User: What is the target, and where does the minibinder sit on it?

Target sequence: MPPILHLTRTGPWNDAQGTGVYPVPGPDPFIHCCHPRQLAGVVERFYPAPNNDVLVLTVDPDGLRFVVERAVDVGDDFPHLYGELPVDAVTDVRPLAVALADAEFADDEDDED

Starting binder sequence: SERLKRAFRRIFRVYGIDPENAAEGLKKFKENLKEHENFFKRFKDKKEVIDALKEVLEEILGESKDEEARKALEKFLEKDMKEVEKFIRKVQ

Structure prediction before any mutation:
Amino acid sequence: MPPILHLTRTGPWNDAQGTGVYPVPGPDPFIHCCHPRQLAGVVERFYPAPNNDVLVLTVDPDGLRFVVERAVDVGDDFPHLYGELPVDAVTDVRPLAVALADAEFADDEDDED
Amino acid sequence: SERLKRAFRRIFRVYGIDPENAAEGLKKFKENLKEHENFFKRFKDKKEVIDALKEVLEEILGESKDEEARKALEKFLEKDMKEVEKFIRKVQ
Repeated sequence: MPPILHLTRTGPWNDAQGTGVYPVPGPDPFIHCCHPRQLAGVVERFYPAPNNDVLVLTVDPDGLRFVVERAVDVGDDFPHLYGELPVDAVTDVRPLAVALADAEFADDEDDED
Repeated sequence: SERLKRAFRRIFRVYGIDPENAAEGLKKFKENLKEHENFFKRFKDKKEVIDALKEVLEEILGESKDEEARKALEKFLEKDMKEVEKFIRKVQ
């Protein structure tokens, strides 16, 4: 399974670290996530530059209810987390610029065939 | 390396660095170099990383017609790049 990423900002992430959970932000009843190959497109559509205060969380899906659902307006399938995100499930936190640069090299790790 | 150049173009887009607007973004990129430390660690050949960074800056400068953006890019390449190179070479 490719890595699962969630985009947030410093404020909400700091709040979550204080309470132990990252809440569903709304209005959708799930937390929006994506895979590395989808990251650039999500940023272009929803996080206009300058956006250097955006953080990318890497999420361990074990024990979490992820449902892959089609975003009709995009024509692609995205992982949606139904429920809160425990801070303990976040395995990495990167500034957006770092995560986008890393995504250029993600294929090296996934090319196992 | 085209992948390195694409990575830097993505980084610069986040900071709002483009042919029409560069001054604030370049300042923020320099101030946040430490955040990119793990990215720079991926590469044993720091010269390749530094060359790609310079090439992207020079591409943006070559496309720029905005006087303030051009001045910021030229200043960065002439003065700030030495500190940036030093940081990149120091990363293990």

Advisor: The target is a DUF952 domain-containing protein. The site centres on its helix from Leu96 to Asp108, which mixes nonpolar and acidic side chains, and includes a loop bearing Asn51 and Asn52. The binder lays its first two helices against this surface. All structures and effects described here are computed from a model's assessment of the interface, not measured.

User: What happens with tyrosine in place of the binder's Glu35?

Advisor: Predicted binding is reduced, so the starting design remains the running best. Either side chain, on the second helix, rests against the target's Pro95. The contacts don't explain the loss, though added bulk or the missing negative charge may matter.

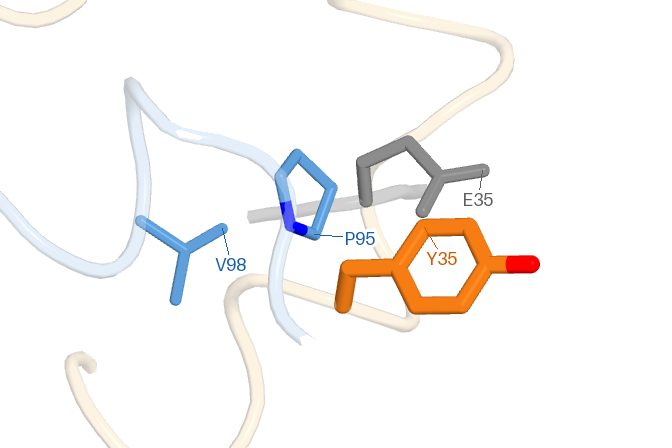
Tyrosine (orange) in place of Glu35 (gray), with target residues Pro95 and Val98 in blue. Each close-up shows one of several predicted models, with close polar atoms joined by dashes; a bond that most other predictions lack is treated as absent in the text.

User: And aspartate in place of Glu35?

Advisor: This is a predicted gain and becomes the running best. Contact with the target's Pro95 persists, although binder Arg10 loses a hydrogen bond to the backbone of target Leu100. Together, the two rounds suggest that a short acidic side chain suits this spot.

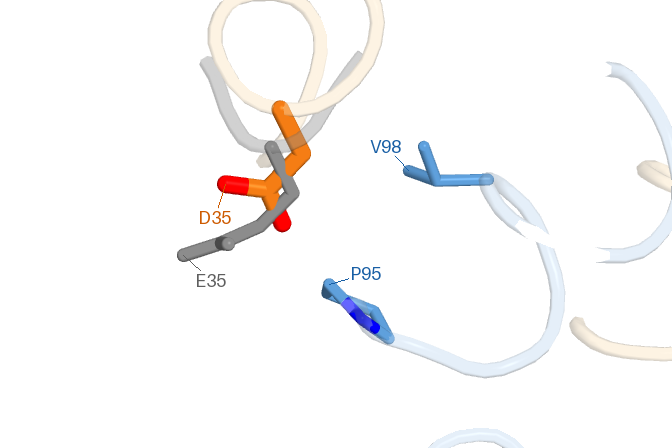
Aspartate in place of Glu35, beside target Pro95 and Val98.

User: What about glutamate in place of Lys75?

Advisor: Predicted binding is unchanged, and the mutation is not kept. Neither residue, on the binder's fourth helix, makes lasting contact with the target, which probably explains why reversing the charge matters little.

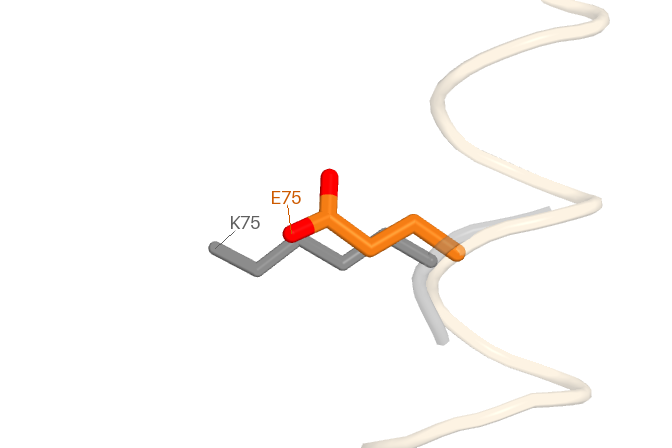
Glutamate in place of Lys75, with no target residue near enough to show.

User: How does tyrosine in place of Val14 fare?

Advisor: The design is far less likely to bind, by the model, so valine stays. On the first helix, Val14 nestles against the target's Asn52, Leu96 and Ala97, and its backbone hydrogen-bonds to that of Asn51. The variant cannot be placed reliably, so its contacts are unknown, but the ring is plausibly too large for this space.

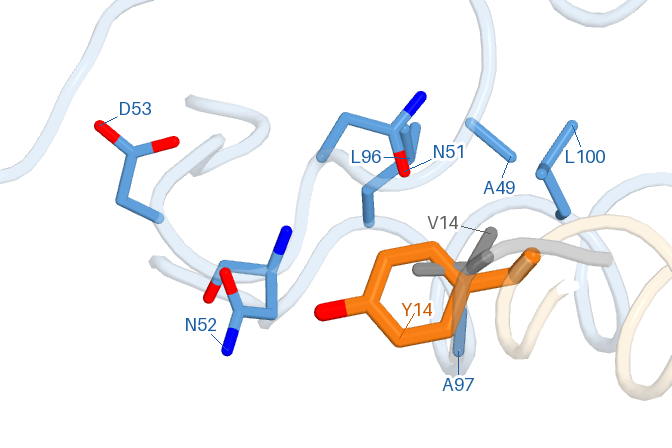
Tyrosine in place of Val14, among target residues including Asn51, Asn52, Leu96 and Ala97.

User: What does valine in place of Ile17 do?

Advisor: Predicted binding is improved, and Val17 joins Asp35 in the running best. The mutation trims one carbon from a binder loop residue. Neither version consistently touches the target, so the contacts leave the gain unexplained.

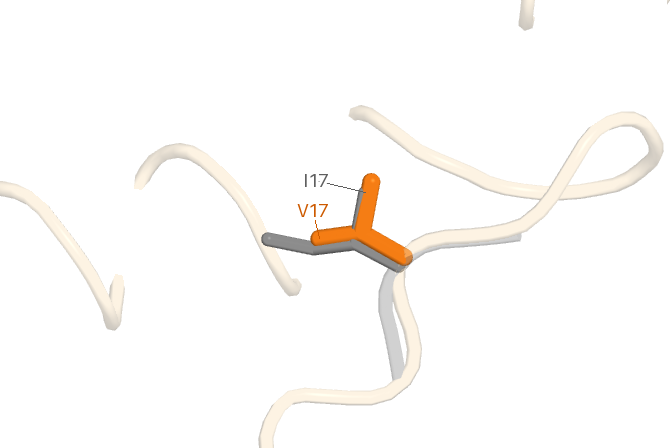
Valine in place of Ile17, with no target residue close enough to draw.

User: And isoleucine in place of Arg13?

Advisor: It is predicted to be damaging and is dropped. In the running best, this first-helix arginine forms a salt bridge with target Glu44, whereas isoleucine only grazes target Ala49. Binder Tyr15 and Asp35 also lose contact with target Asn52 and Pro95, respectively. Removing a positive charge near an acid may be part of the cost.

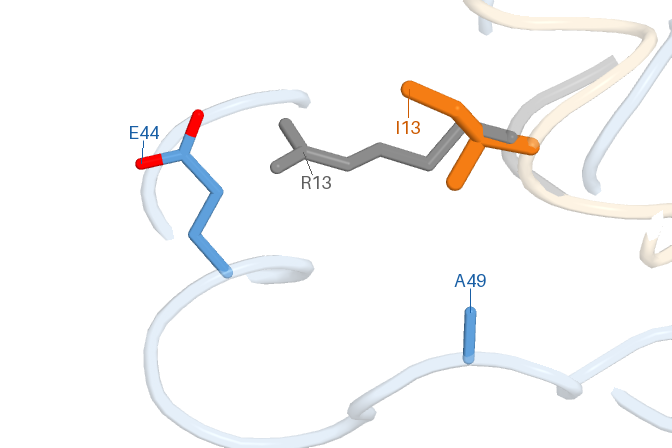
Isoleucine in place of Arg13, near target Glu44 and Ala49.

User: What comes of asparagine in place of Phe39?

Advisor: A predicted loss, so phenylalanine stays. From the second helix, its ring lies against the target's Ala101 and Phe105. Asparagine keeps the Phe105 contact and hydrogen-bonds to target Asp102, but gives up Ala101. Binder Ala7 now reaches Phe105 too, yet these additions apparently cannot replace the ring's nonpolar coverage.

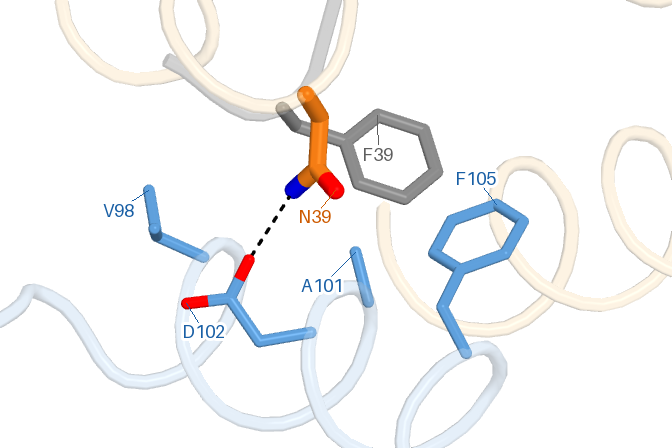
Asparagine in place of Phe39, with target Val98, Ala101, Asp102 and Phe105.

User: How about phenylalanine in place of His36?

Advisor: By the model, this design is more likely to bind, and it becomes the running best. Both rings reach from the second helix to the target's Ala97 and Val98. Those side chains offer no hydrogen-bonding partner, so phenylalanine probably suits them better than the more polar histidine.

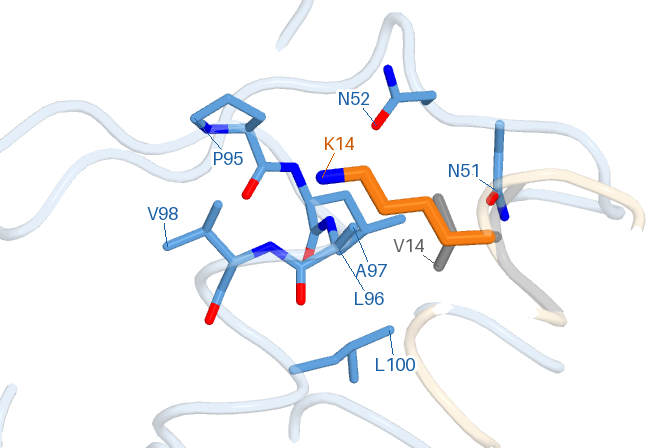
Phenylalanine in place of His36, beside target Ala97 and Val98.

User: Is that the order in which the rounds fall?

Advisor: One round falls between the mutations at Phe39 and His36: lysine in place of Val14, made while the running best still has His36. It brings a large predicted loss and is discarded. No dependable arrangement of the complex emerges. Where valine meets the target's nonpolar Leu96 and Ala97, a long, charged side chain is probably hard to accommodate. The running best going forward carries Val17, Asp35 and Phe36.

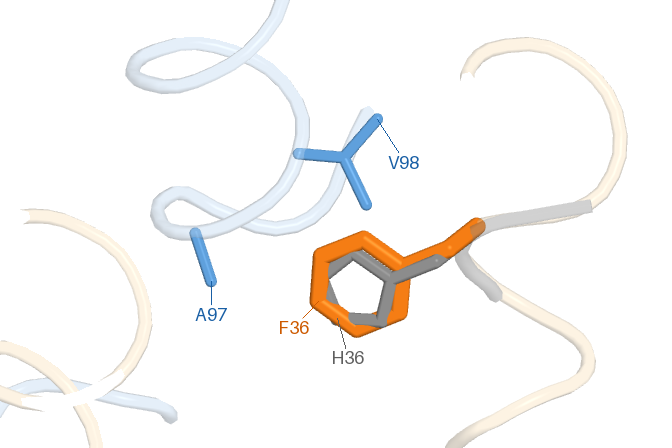
Phenylalanine in place of His36 beside target Ala97 and Val98 appears in this view, while the preceding view in fact shows lysine in place of Val14, laid onto the earlier pose near target Asn51, Leu96 and Ala97.

User: What happens with methionine in place of Tyr15?

Advisor: It is predicted to be tolerated, but is not adopted. Tyrosine, on the first helix, touches target Asn52 and Ala97, while methionine keeps only Ala97. The binder's Arg13 salt bridge, Val14 backbone hydrogen bond and Asp35 contact also disappear, which suggests that none is indispensable.

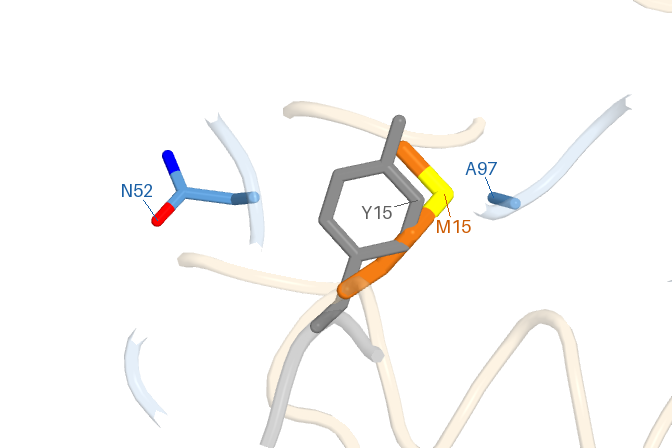
Methionine in place of Tyr15, with target Asn52 and Ala97.

User: And tyrosine in place of Arg10?

Advisor: Predicted binding is about the same, so the running best stands. This first-helix arginine lies against target Leu100 and pairs with Glu104. Tyrosine keeps Leu100 and trades Glu104 for target Ala40, so new nonpolar contact may offset the lost salt bridge.

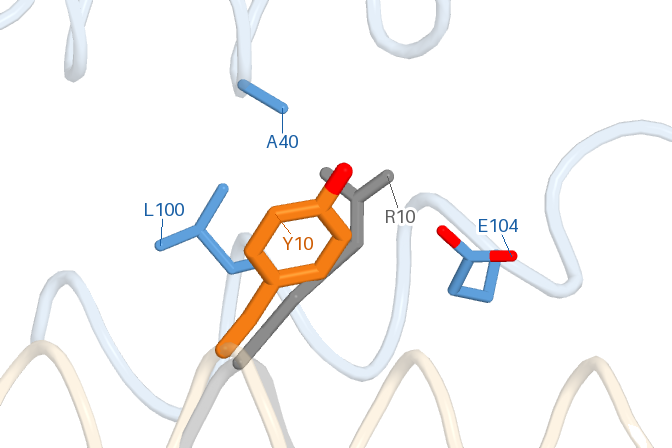
Tyrosine in place of Arg10, with target Ala40, Leu100 and Glu104.

User: What does methionine in place of Val14 do?

Advisor: Predicted binding is sharply reduced, and valine is retained. Methionine preserves the backbone bond to target Asn51 and the contacts with Leu96 and Ala97, but exchanges Asn52 for Leu100. Binder Arg13 also loses its salt bridge. Since aromatic, charged and flexible nonpolar replacements all fare badly, valine's compact, branched shape seems to matter.

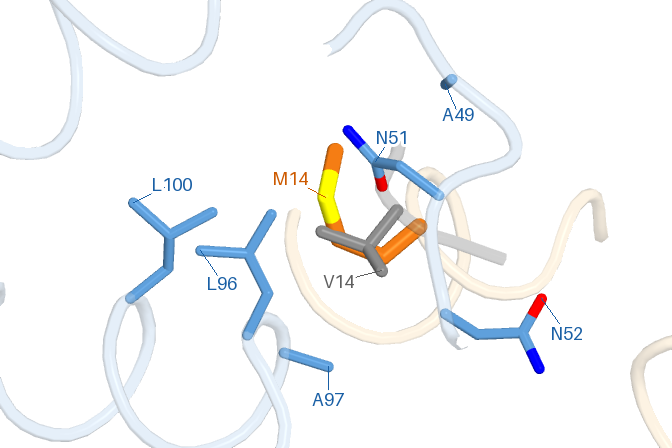
Methionine in place of Val14, among target residues including Asn51, Asn52, Leu96 and Leu100.

User: How does lysine in place of Arg13 fare?

Advisor: There is no clear predicted change, and arginine stays. Lysine only brushes the target's Glu44, Ala49 and Pro50, and binder Arg10 sits less snugly against target Glu104. Given the isoleucine round, a positive charge here may count for more than a fixed salt bridge.

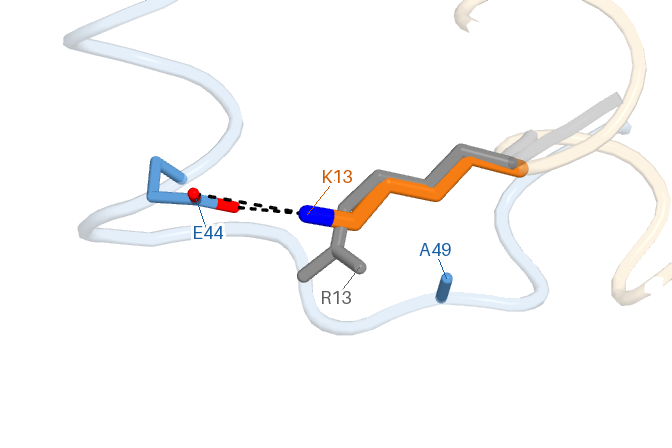
Lysine in place of Arg13, near target Glu44 and Ala49.

User: What about phenylalanine in place of Tyr15?

Advisor: The design is about as likely to bind, by the model, and tyrosine remains. The ring still meets target Asn52 and Ala97, so the hydroxyl appears dispensable. Elsewhere, binder Arg3 gains a salt bridge with target Asp107, while binder Arg10 loses its close fit against Glu104.

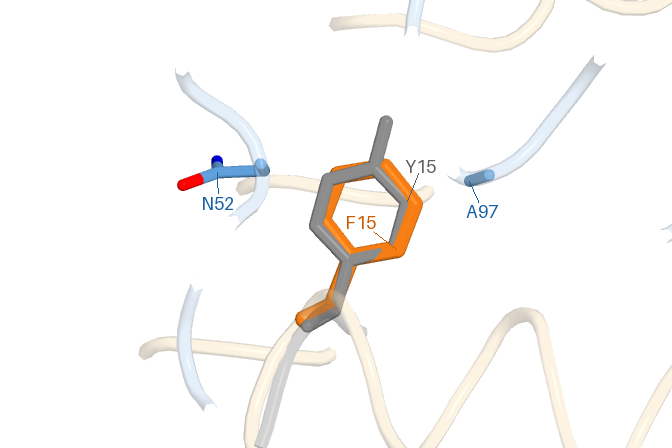
Phenylalanine in place of Tyr15, with target Asn52 and Ala97.

User: And leucine in place of Gly16?

Advisor: Predicted binding holds level, so the mutation is left out. The loop glycine skims target Pro50, while leucine finds no stable partner. Binder Val17 gains contact with target Ala49, perhaps balancing the links that binder Arg13, Val14 and Tyr15 lose to Glu44, Asn51 and Asn52.

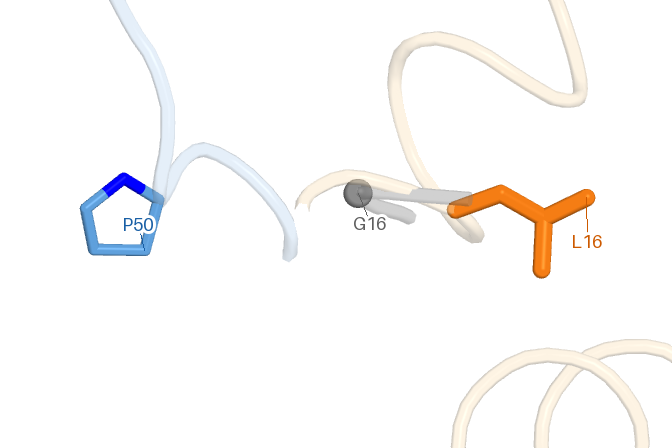
Leucine in place of Gly16, near target Pro50.

User: What comes of asparagine in place of Arg6?

Advisor: It is predicted to be tolerated, leaving the running best as it is. This first-helix position still touches target Glu104 but no longer forms a salt bridge with it, suggesting that the pairing adds little.

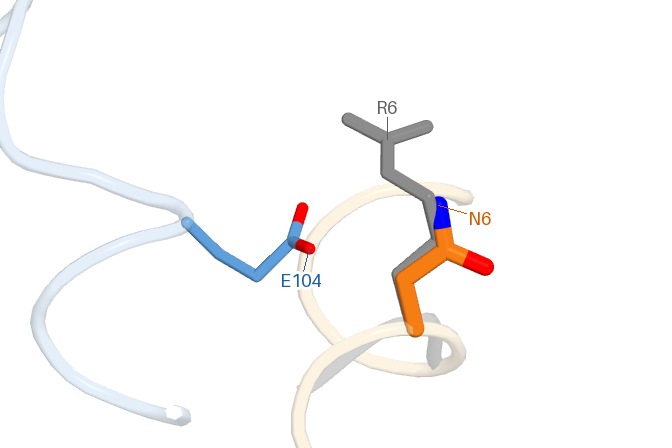
Asparagine in place of Arg6, beside target Glu104.

User: Which design is best overall?

Advisor: The one with valine in place of Ile17, aspartate in place of Glu35 and phenylalanine in place of His36. By the model, it is far more likely to bind than the start, and its interface is predicted with confidence.

Final sequence: SERLKRAFRRIFRVYGVDPENAAEGLKKFKENLKDFENFFKRFKDKKEVIDALKEVLEEILGESKDEEARKALEKFLEKDMKEVEKFIRKVQ

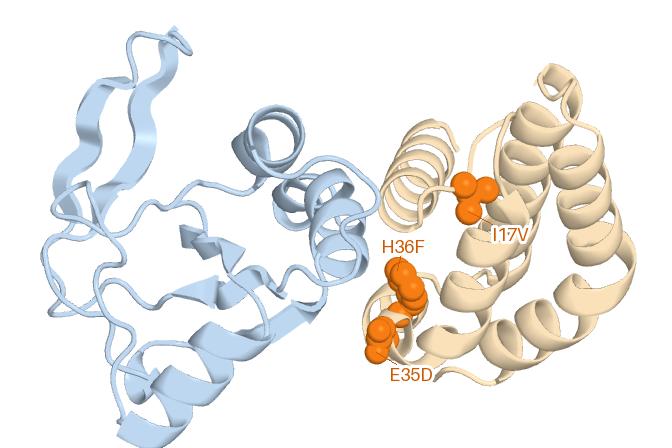
The final complex, with the target pale blue, the binder pale orange and the mutated side chains as orange spheres.

User: So what does this target want from a binder?

Advisor: The predictions favor a nonpolar face that fits the target's helix closely. That means compact valine at binder position 14, against target Leu96 and Ala97, and phenylalanines at 36 and 39, covering Ala97, Val98, Ala101 and Phe105. Binder Leu4, Ala7, Ile11 and Phe43 complete that face, though no round tests them, and position 15 accepts tyrosine, phenylalanine or methionine.

Around the edge, the predictions favor a positive side chain at binder position 13, near target Glu44, and aspartate at 35, beside target Pro95. Valine at 17 is preferred for reasons the contacts don't reveal. The salt bridges from binder Arg6 and Arg10 appear individually replaceable. They argue against larger side chains at 14, isoleucine at 13, tyrosine at 35, and trading the ring at 39 for a small polar group, even one that adds a hydrogen bond.